Shaping an antibody against a DUF4174 domain

A surface that mixes helices, a strand and loops asks a binder for several kinds of chemistry at once. Nonpolar patches need close-fitting side chains, exposed backbone needs hydrogen-bond partners, and charged groups are costly to bury unpaired. The site studied here, on a DUF4174 domain-containing protein from Acetobacteraceae, posed this problem to an antibody Fv. All complexes were modelled, so both the structures and the binding outcomes are predictions rather than measurements.

Target sequence: MALGLMTLMGATQSPSRLVIVVGQPNDPRVIQQHATLDQDAAALRERDVVVRGMTPEAAQHEWPDPGDKPEVIFEVLLIGKDGGVKLRRTTPVASSEITRLIDTMPMRQREMK

Starting antibody: VH: QVQLVQSGAEVKKPGSSVKVSCKASGGSIRKSLVSWVRQAPGQGLEWMGWIVPIYGTTNYAQKFQGRVIITADESSNTAYMELNSLKSEDTAVYYCAKRDWSPDFFFQPDDEELKEIWGQGTMVTVSS VL: DIVLTQTPLSLPVSLGDQASISCRSSQSLLTVNGYNALHWYLQKPGQSPKLLIYKASNRASGVPDRFSGSGSGTDFTLKISRVEAEDLGVYFCSQESYSQPVTFGAGTKLELK

The two are predicted to dock like this:
């Protein structure tokens, strides 16, 4: 098994938590969400957060909503380092809610040591 | 090679309107961010707004909100900027600029080069 | 609006000199993703602006390595290690904060003594 070689190659990149802002580029909620996150950039960066924008179609493809919801216009996702969806919200989310949620995770608590 | 060619210089009276065109060749404007920037004689650069043609979405600087209309015609591969209720202070060279668009808004992924091209500019003179 | 203050407004040089141009932002331009949304343009006489440096420190294609950008947060610098005649013109910094209008510095004219 080439696990050691893959681990060495992967050791130069830390896994990230993702905050995905879903919607149209001029949606006021998209704009507000990005502004909120950038205002707290230091706190989010310290928690290994990377912010991405996505179309509703792309986000639904990557992280399907288990409910039968026909149309998403605006959404915020938090994706853990394990790839799991930790938060899915259809209204803008405060950075403090995101950081508090991350701080409850076992992996985050280990990182803080 | 992508190029942006703008319409020719215009002389306008106060209160009239102008519509400047920006035609792309060598690449489609559909999946682009097309921005409009103006420069008054001897002055700096002033952003007016942008359009993302694939979605038809626009964002205007507040100073121009209500006076500017930015559009795109994908079939002719051309973006337009219309400025209404012209004043002498609107005398400027008007530029279009194009870059590839992504859902990360103005930013390319960290491992991709930002490519931005500018049109040659269109002088609009507003005189009494 | 985010105000960009460039200094100096005029920079007389001799060919072969080093040149340094400052851009100070009224708000931090460091995004959550760890890059600065600050760009540099050169406008040569009679020409449209041309992108020189993007995200504070990355040279655009075709830009010679005598140009370098540095800085983070609110303070940014463009340096030219050896000024050539083709470098003369007006240098602008610009910012692209997601939630605020794109703004430009007033410009720095690089001109012969």
């Amino acid at each position: 098994m080439a696990l050691g070689l893959m681990t060495l190659m992967g050791a130069t990149q830390s896994p990230s938590r993702l905050v995905i802002v879903v919607g149209q580029p001029n949606d006021p909620r998209v704009i507000q969400q990005h502004a909120t996150l950038d205002q707290d950039a230091a706190a989010l960066r310290e928690r290994d957060v990377v912010v991405r924008g996505m179309t509703p179609e792309a986000a639904q493809h990557e992280w399907p909503d288990p409910g039968d919801k026909p149309e998403v216009i605006f959404e915020v996702l938090l994706i853990g380092k394990d790839g799991g969806v930790k938060l899915r919200r259809t209204t803008p989310v405060a950075s403090s809610e995101i950081t508090r949620l991350i701080d409850t995770m076992p992996m985050r608590q280990r990182e803080m040591k | 090679q992508v190029q942006l060619v703008q319409s020719g210089a215009e002389v306008k009276k106060p209160g009239s309107s102008v519509k400047v065109s920006c035609k792309a060749s060598g690449g489609s404007i559909r999946k682009s961010l097309v921005s409009w920037v103006r420069q008054a004689p001897g002055q700096g650069l002033e952003w007016m707004g942008w359009i993302v043609p694939i979605y038809g979405t626009t964002n205007y600087a507040q100073k121009f909100q209500g006076r500017v209309i930015i559009t795109a015609d994908e079939s002719s591969n051309t973006a337009y900027m219309e400025l209404n209720s012209l004043k002498s202070e609107d005398t400027a060279v008007y530029y279009c600029a194009k870059r590839d668009w992504s859902p990360d808004f103005f930013f390319q992924p960290d491992d991709e080069e930002l490519k931005e091209i500018w049109g040659q500019g269109t002088m609009v003179t507003v005189s009494s | 609006d985010i105000v960009l203050t460039q200094t100096p407004l005029s920079l007389p040089v001799s060919l072969g000199d080093q040149a340094s141009i400052s851009c100070r932002s009224s708000q931090s331009l460091l995004t959550v993703n760890g890059y600065n949304a600050l760009h540099w343009y050169l406008q040569k006489p009679g020409q449209s602006p041309k992108l020189l440096i993007y995200k504070a420190s990355n040279r655009a294609s075709g830009v010679p390595d005598r140009f370098s950008g540095s800085g983070s947060g609110t303070d940014f610098t463009l340096k030219i290690s050896r000024v050539e005649a083709e470098d003369l013109g007006v240098y602008f910094c610009s910012q692209e904060s997601y939630s605020q209008p794109v703004t430009f510095g007033a410009g720095t004219k690089l001109e012969l003594k």

Residues are numbered sequentially along each chain. At the start, the heavy chain met the target's Q24–N26 loop, R52 and T55, while the light chain lay against the helical stretch around H34 and the strand at V51. Each variant was built on the best design so far, called the parent, and compared with it.

Heavy-chain T57H replaced a CDR-H2 threonine that rested against target N26. Predicted binding was much weaker. The variant had no reliable pose, so its contacts could not be read, but an imidazole ring may have been too bulky beside this loop.

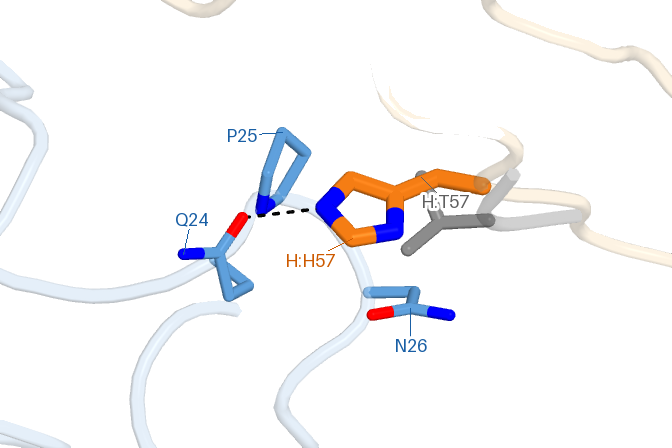
Heavy-chain T57H near target Q24, P25 and N26, with the old side chain in gray, the new one in orange and target residues in blue. The close-ups each come from a single predicted structure, whose polar contacts are dashed; the text goes by what most predictions agree on, which may be fewer bonds.

Heavy-chain Y55D exchanged a tyrosine lying against target Q24 and T55 for aspartate. The predicted effect was negative. D55 only grazed Q24, and heavy-chain W50 lost its contact with target P25. A carboxylate was probably ill suited to these uncharged neighbours.

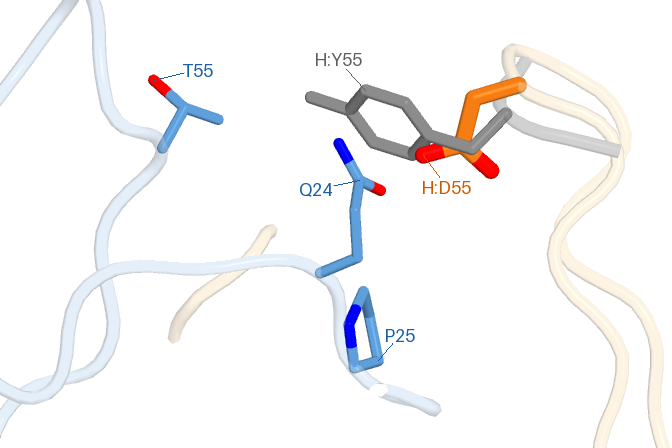
Heavy-chain Y55D with target Q24, P25 and T55.

In CDR-L1, light-chain N33W altered an asparagine that touched target V51 and hydrogen-bonded to its backbone. Predicted binding fell sharply, and the model settled on no dependable arrangement. A small amide suits a strand edge, whereas an indole probably could neither fit there nor reproduce the bond.

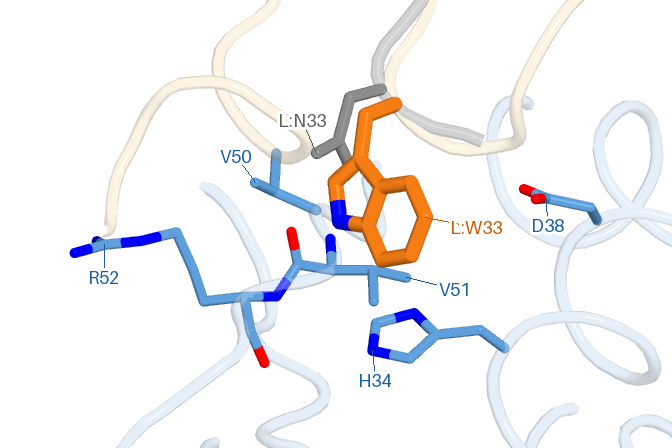
Light-chain N33W, overlaid on the parent's pose, with target H34, D38 and V50–R52.

Heavy-chain T58R changed a residue whose backbone hydrogen-bonded to target N26. Predicted binding was weaker, with the pose left uncertain. Arginine has the same backbone groups, so its length or charge may have disturbed the loop's approach.

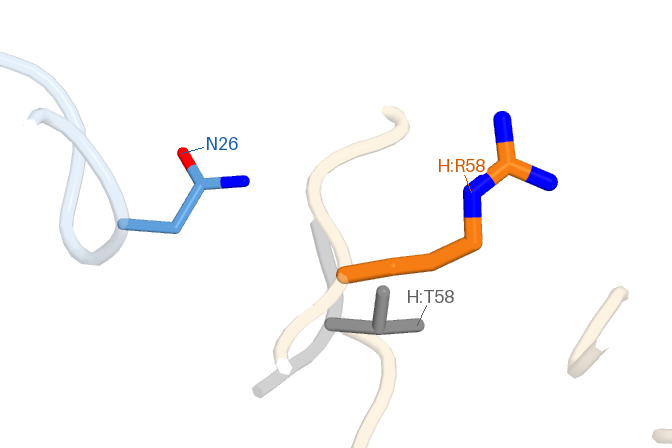
Heavy-chain T58R beside target N26.

Heavy-chain V34I + Y55S + W101Y combined three edits. V34 had no persistent target contact, Y55 touched target Q24 and T55, and W101 lay against target P25. The predicted effect was roughly neutral, and the parent was kept. Neither I34 nor S55 held a contact, and Y101 merely brushed P25. The ring at position 55 was therefore dispensable in this combination, although compensation by the other edits could not be excluded.

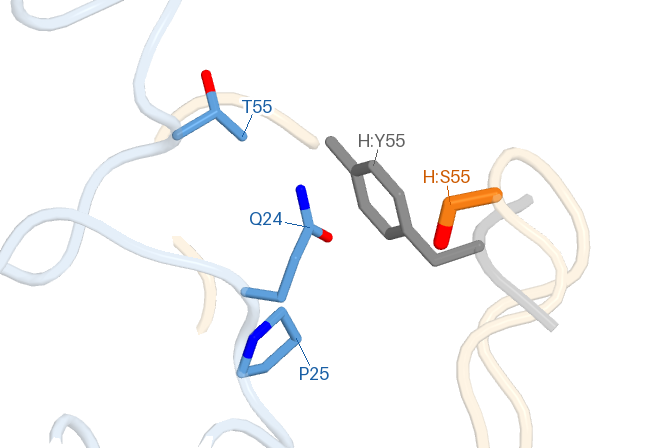
Heavy-chain Y55S with target Q24, P25 and T55.

Light-chain Y98N replaced a CDR-L3 tyrosine that covered target V30, I31 and H34. The predicted effect was strongly negative. No trustworthy pose emerged, plausibly because a short polar amide could not cover this largely nonpolar patch.

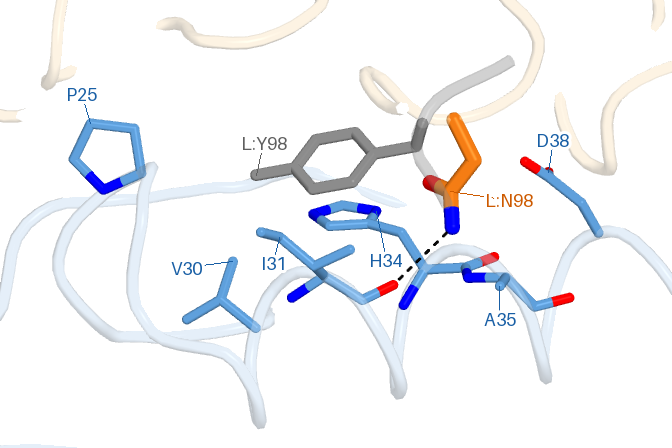
Light-chain Y98N with target P25, V30, I31, H34, A35 and D38.

Heavy-chain T57S removed a methyl group from the threonine next to target N26. Predicted binding was stronger, and this variant became the parent. S57 touched both P25 and N26. Together with the histidine result, this suggested a tight spot where a smaller side chain let the loops sit closer.

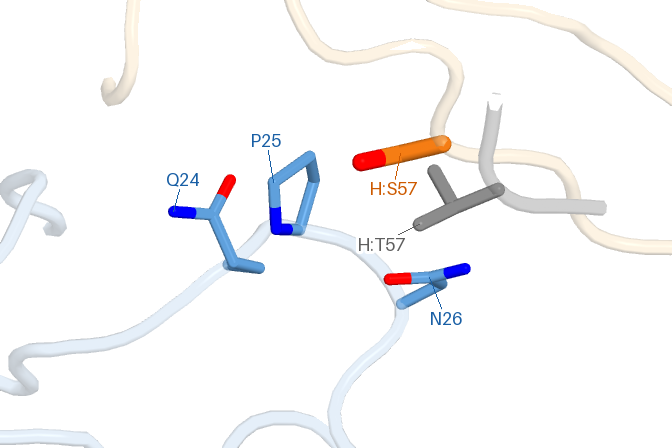
Heavy-chain T57S with target Q24, P25 and N26.

Another variant joined heavy-chain Y55L with light-chain S97D + Y98Q. Y55 had touched target Q24 and T55, and S97 had skimmed target D38. In this parent, Y98 covered V30, I31 and H34 and also hydrogen-bonded to the backbone of P25. Predicted binding was far weaker, and no convincing pose was found. Losing the Y98 ring or placing an acid near D38 could each have hurt, but the edits were not separated.

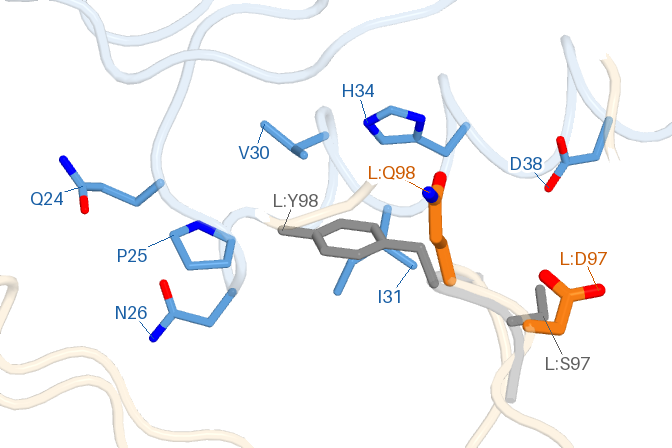
Light-chain S97D + Y98Q with target Q24–N26, V30, I31, H34 and D38.

Heavy-chain D104N + F105Q was paired with light-chain Q100Y. D104 had formed a salt bridge with target R52 and a hydrogen bond to the backbone of G53, while F105 and Q100 had no lasting contacts. The predicted effect was strongly positive, and all three edits were carried forward. N104 now touched target M54, and Q105 lay against R52 while making a backbone-to-backbone hydrogen bond with G53. Light-chain Y100 just reached target Q39.

Elsewhere in the heavy chain, P103 gained a backbone-to-backbone bond with target T55, W101 reached T55 and F106 met M54, although Y55 lost Q24. CDR-H3 seemed to have traded a salt bridge for a closer fit along the target's backbone, but no single edit could be credited.

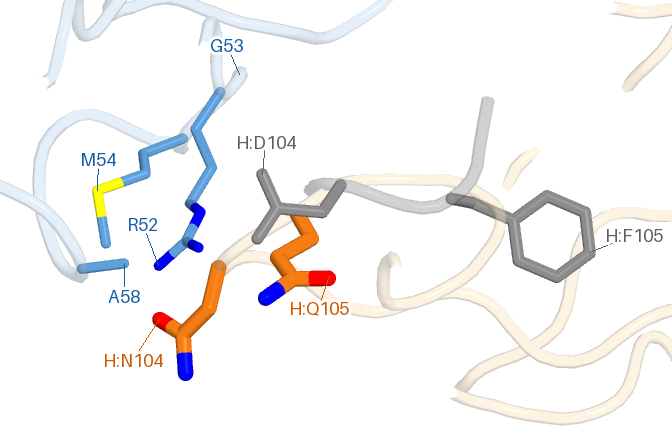
Heavy-chain D104N + F105Q, with the earlier binder overlaid on the new pose, near target R52, G53, M54 and A58.

Heavy-chain S57N + F106W came with light-chain V32P. S57 had touched target P25 and N26, and F106 had covered P25 and G53–T55. V32 had nestled among target L37, D38, A41, L44, V49 and V51, with its backbone hydrogen-bonded to D38. Predicted binding dropped steeply, leaving no credible pose. Proline lacks a backbone NH to donate, and the other two edits added bulk at close contacts, so any of them might have been responsible.

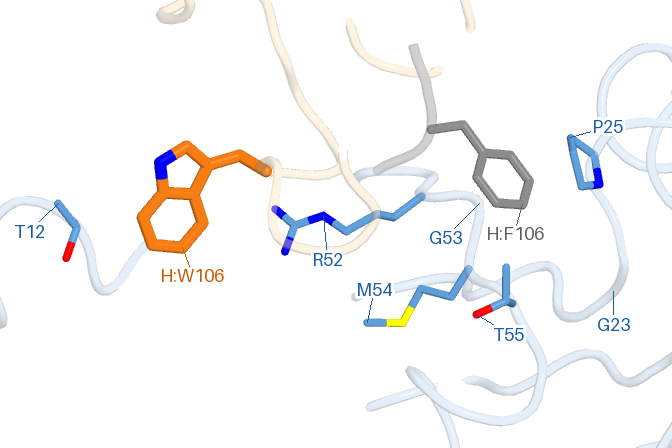
Heavy-chain F106W, overlaid on the parent's pose, with target T12, G23, P25 and R52–T55.

Light-chain Y98V substituted valine for the tyrosine, which by then lay against target I31 and H34. The predicted effect was negative. V98 reached only H34, and heavy-chain W101 lost target T55. Nonpolar character alone seemed insufficient without the reach of a ring.

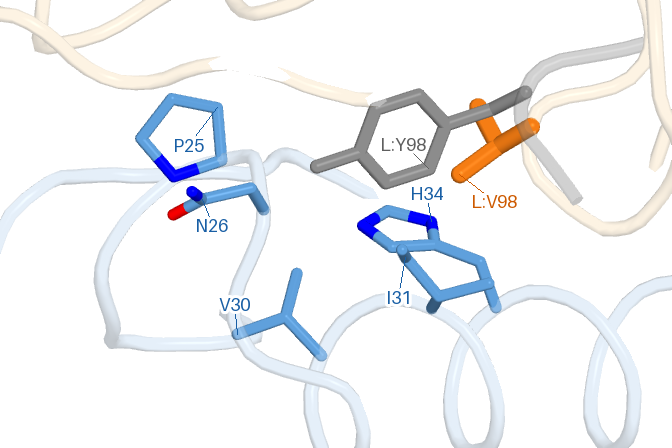
Light-chain Y98V with target P25, N26, V30, I31 and H34.

Heavy-chain Y55N + Q105Y was combined with light-chain S97R. Y55 had touched target T55, Q105 had engaged R52 and G53, and S97 had no stable contact. Predicted binding was much weaker. The antibody adopted a different pose, with Y105 on target V85 and K86, N55 grazing P15 and K81, and R97 grazing P106 and Q109. Those contacts did not reveal which edit had disfavored the original site.

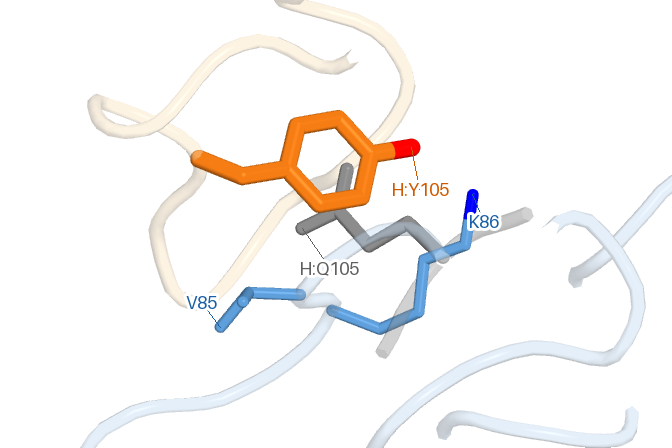
Heavy-chain Q105Y, with the parent overlaid on the new pose, near target V85 and K86.

Light-chain V102I enlarged a CDR-L3 residue that had no sustained contact with the target. The predicted effect was positive, and the variant became the parent. I102 made no steady contact either, although heavy-chain Y55 regained target Q24. The contacts did not explain the gain, which may have come from packing within the antibody.

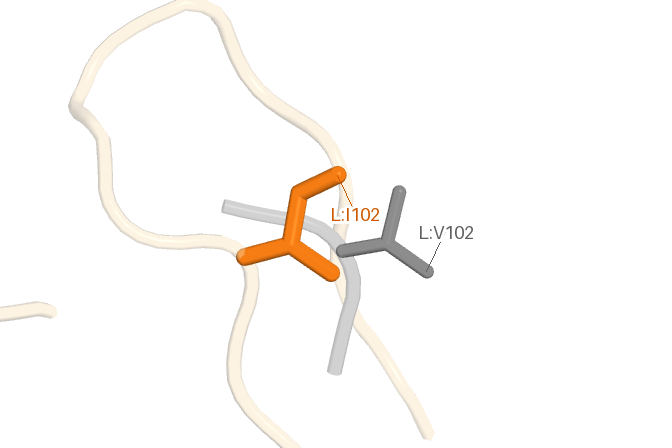
Light-chain V102I, with no target residue close enough to be drawn.

Heavy-chain Q108W was introduced with light-chain Y98F + Y100L. Q108 had brushed target R52, Y98 had covered I31, H34 and A35, and Y100 had come to rest on I31. Predicted binding was far weaker. W108 held no contact, F98 kept H34 and A35 but lost I31, and L100 hardly reached I31. Heavy-chain Y55 gained target P25 as W50 lost it. Poorer coverage of I31 was a plausible cause, though no edit was isolated.

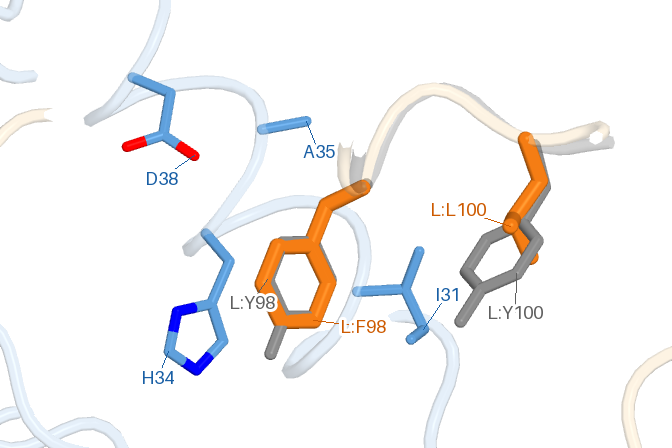
Light-chain Y98F + Y100L with target I31, H34, A35 and D38.

The best design overall carried heavy-chain T57S + D104N + F105Q and light-chain Q100Y + V102I. Its predicted binding was much stronger than that of the starting antibody, and its interface was modelled with confidence.

Best design: VH: QVQLVQSGAEVKKPGSSVKVSCKASGGSIRKSLVSWVRQAPGQGLEWMGWIVPIYGSTNYAQKFQGRVIITADESSNTAYMELNSLKSEDTAVYYCAKRDWSPNQFFQPDDEELKEIWGQGTMVTVSS VL: DIVLTQTPLSLPVSLGDQASISCRSSQSLLTVNGYNALHWYLQKPGQSPKLLIYKASNRASGVPDRFSGSGSGTDFTLKISRVEAEDLGVYFCSQESYSYPITFGAGTKLELK

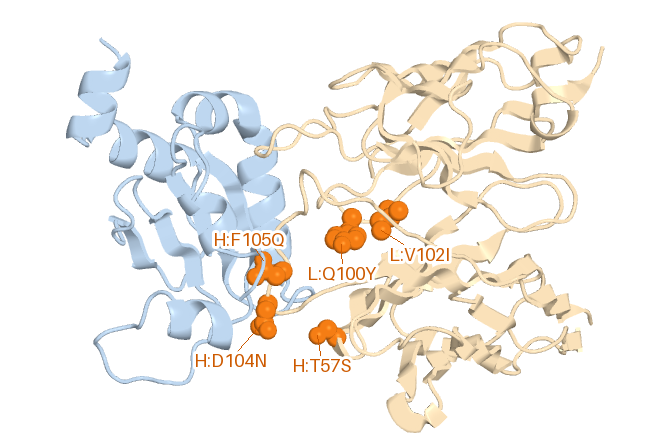
The whole final complex, with the target in pale blue, the binder in pale orange and side chains that differ from the start as orange spheres.

Around the target's Q24–N26 loop, the predictions favored a small serine at heavy-chain 57 and threonine at 58, whose backbone bonded to N26. Heavy-chain W50 and W101 supplied rings against P25, F106 covered G53–T55, and Y55 contributed a contact that seemed more negotiable. The neutral amides at heavy-chain 104 and 105 belonged to the favored combination, although neither was among the final model's main contacts, and a salt bridge to R52 was not required.

On the light chain, the predictions favored tyrosine at 98 over the target's I31–A35 patch, with Y100 also on I31 and isoleucine behind the interface at 102. The best design kept a compact nonpolar V32 between helix and strand, T31 against target D38, and the small N33 amide bonded to the V51 backbone. The changes to avoid, by these predictions, were bulk at heavy-chain 57 or light-chain 33, arginine at heavy-chain 58, an acid at heavy-chain 55, and loss of the ring at light-chain 98.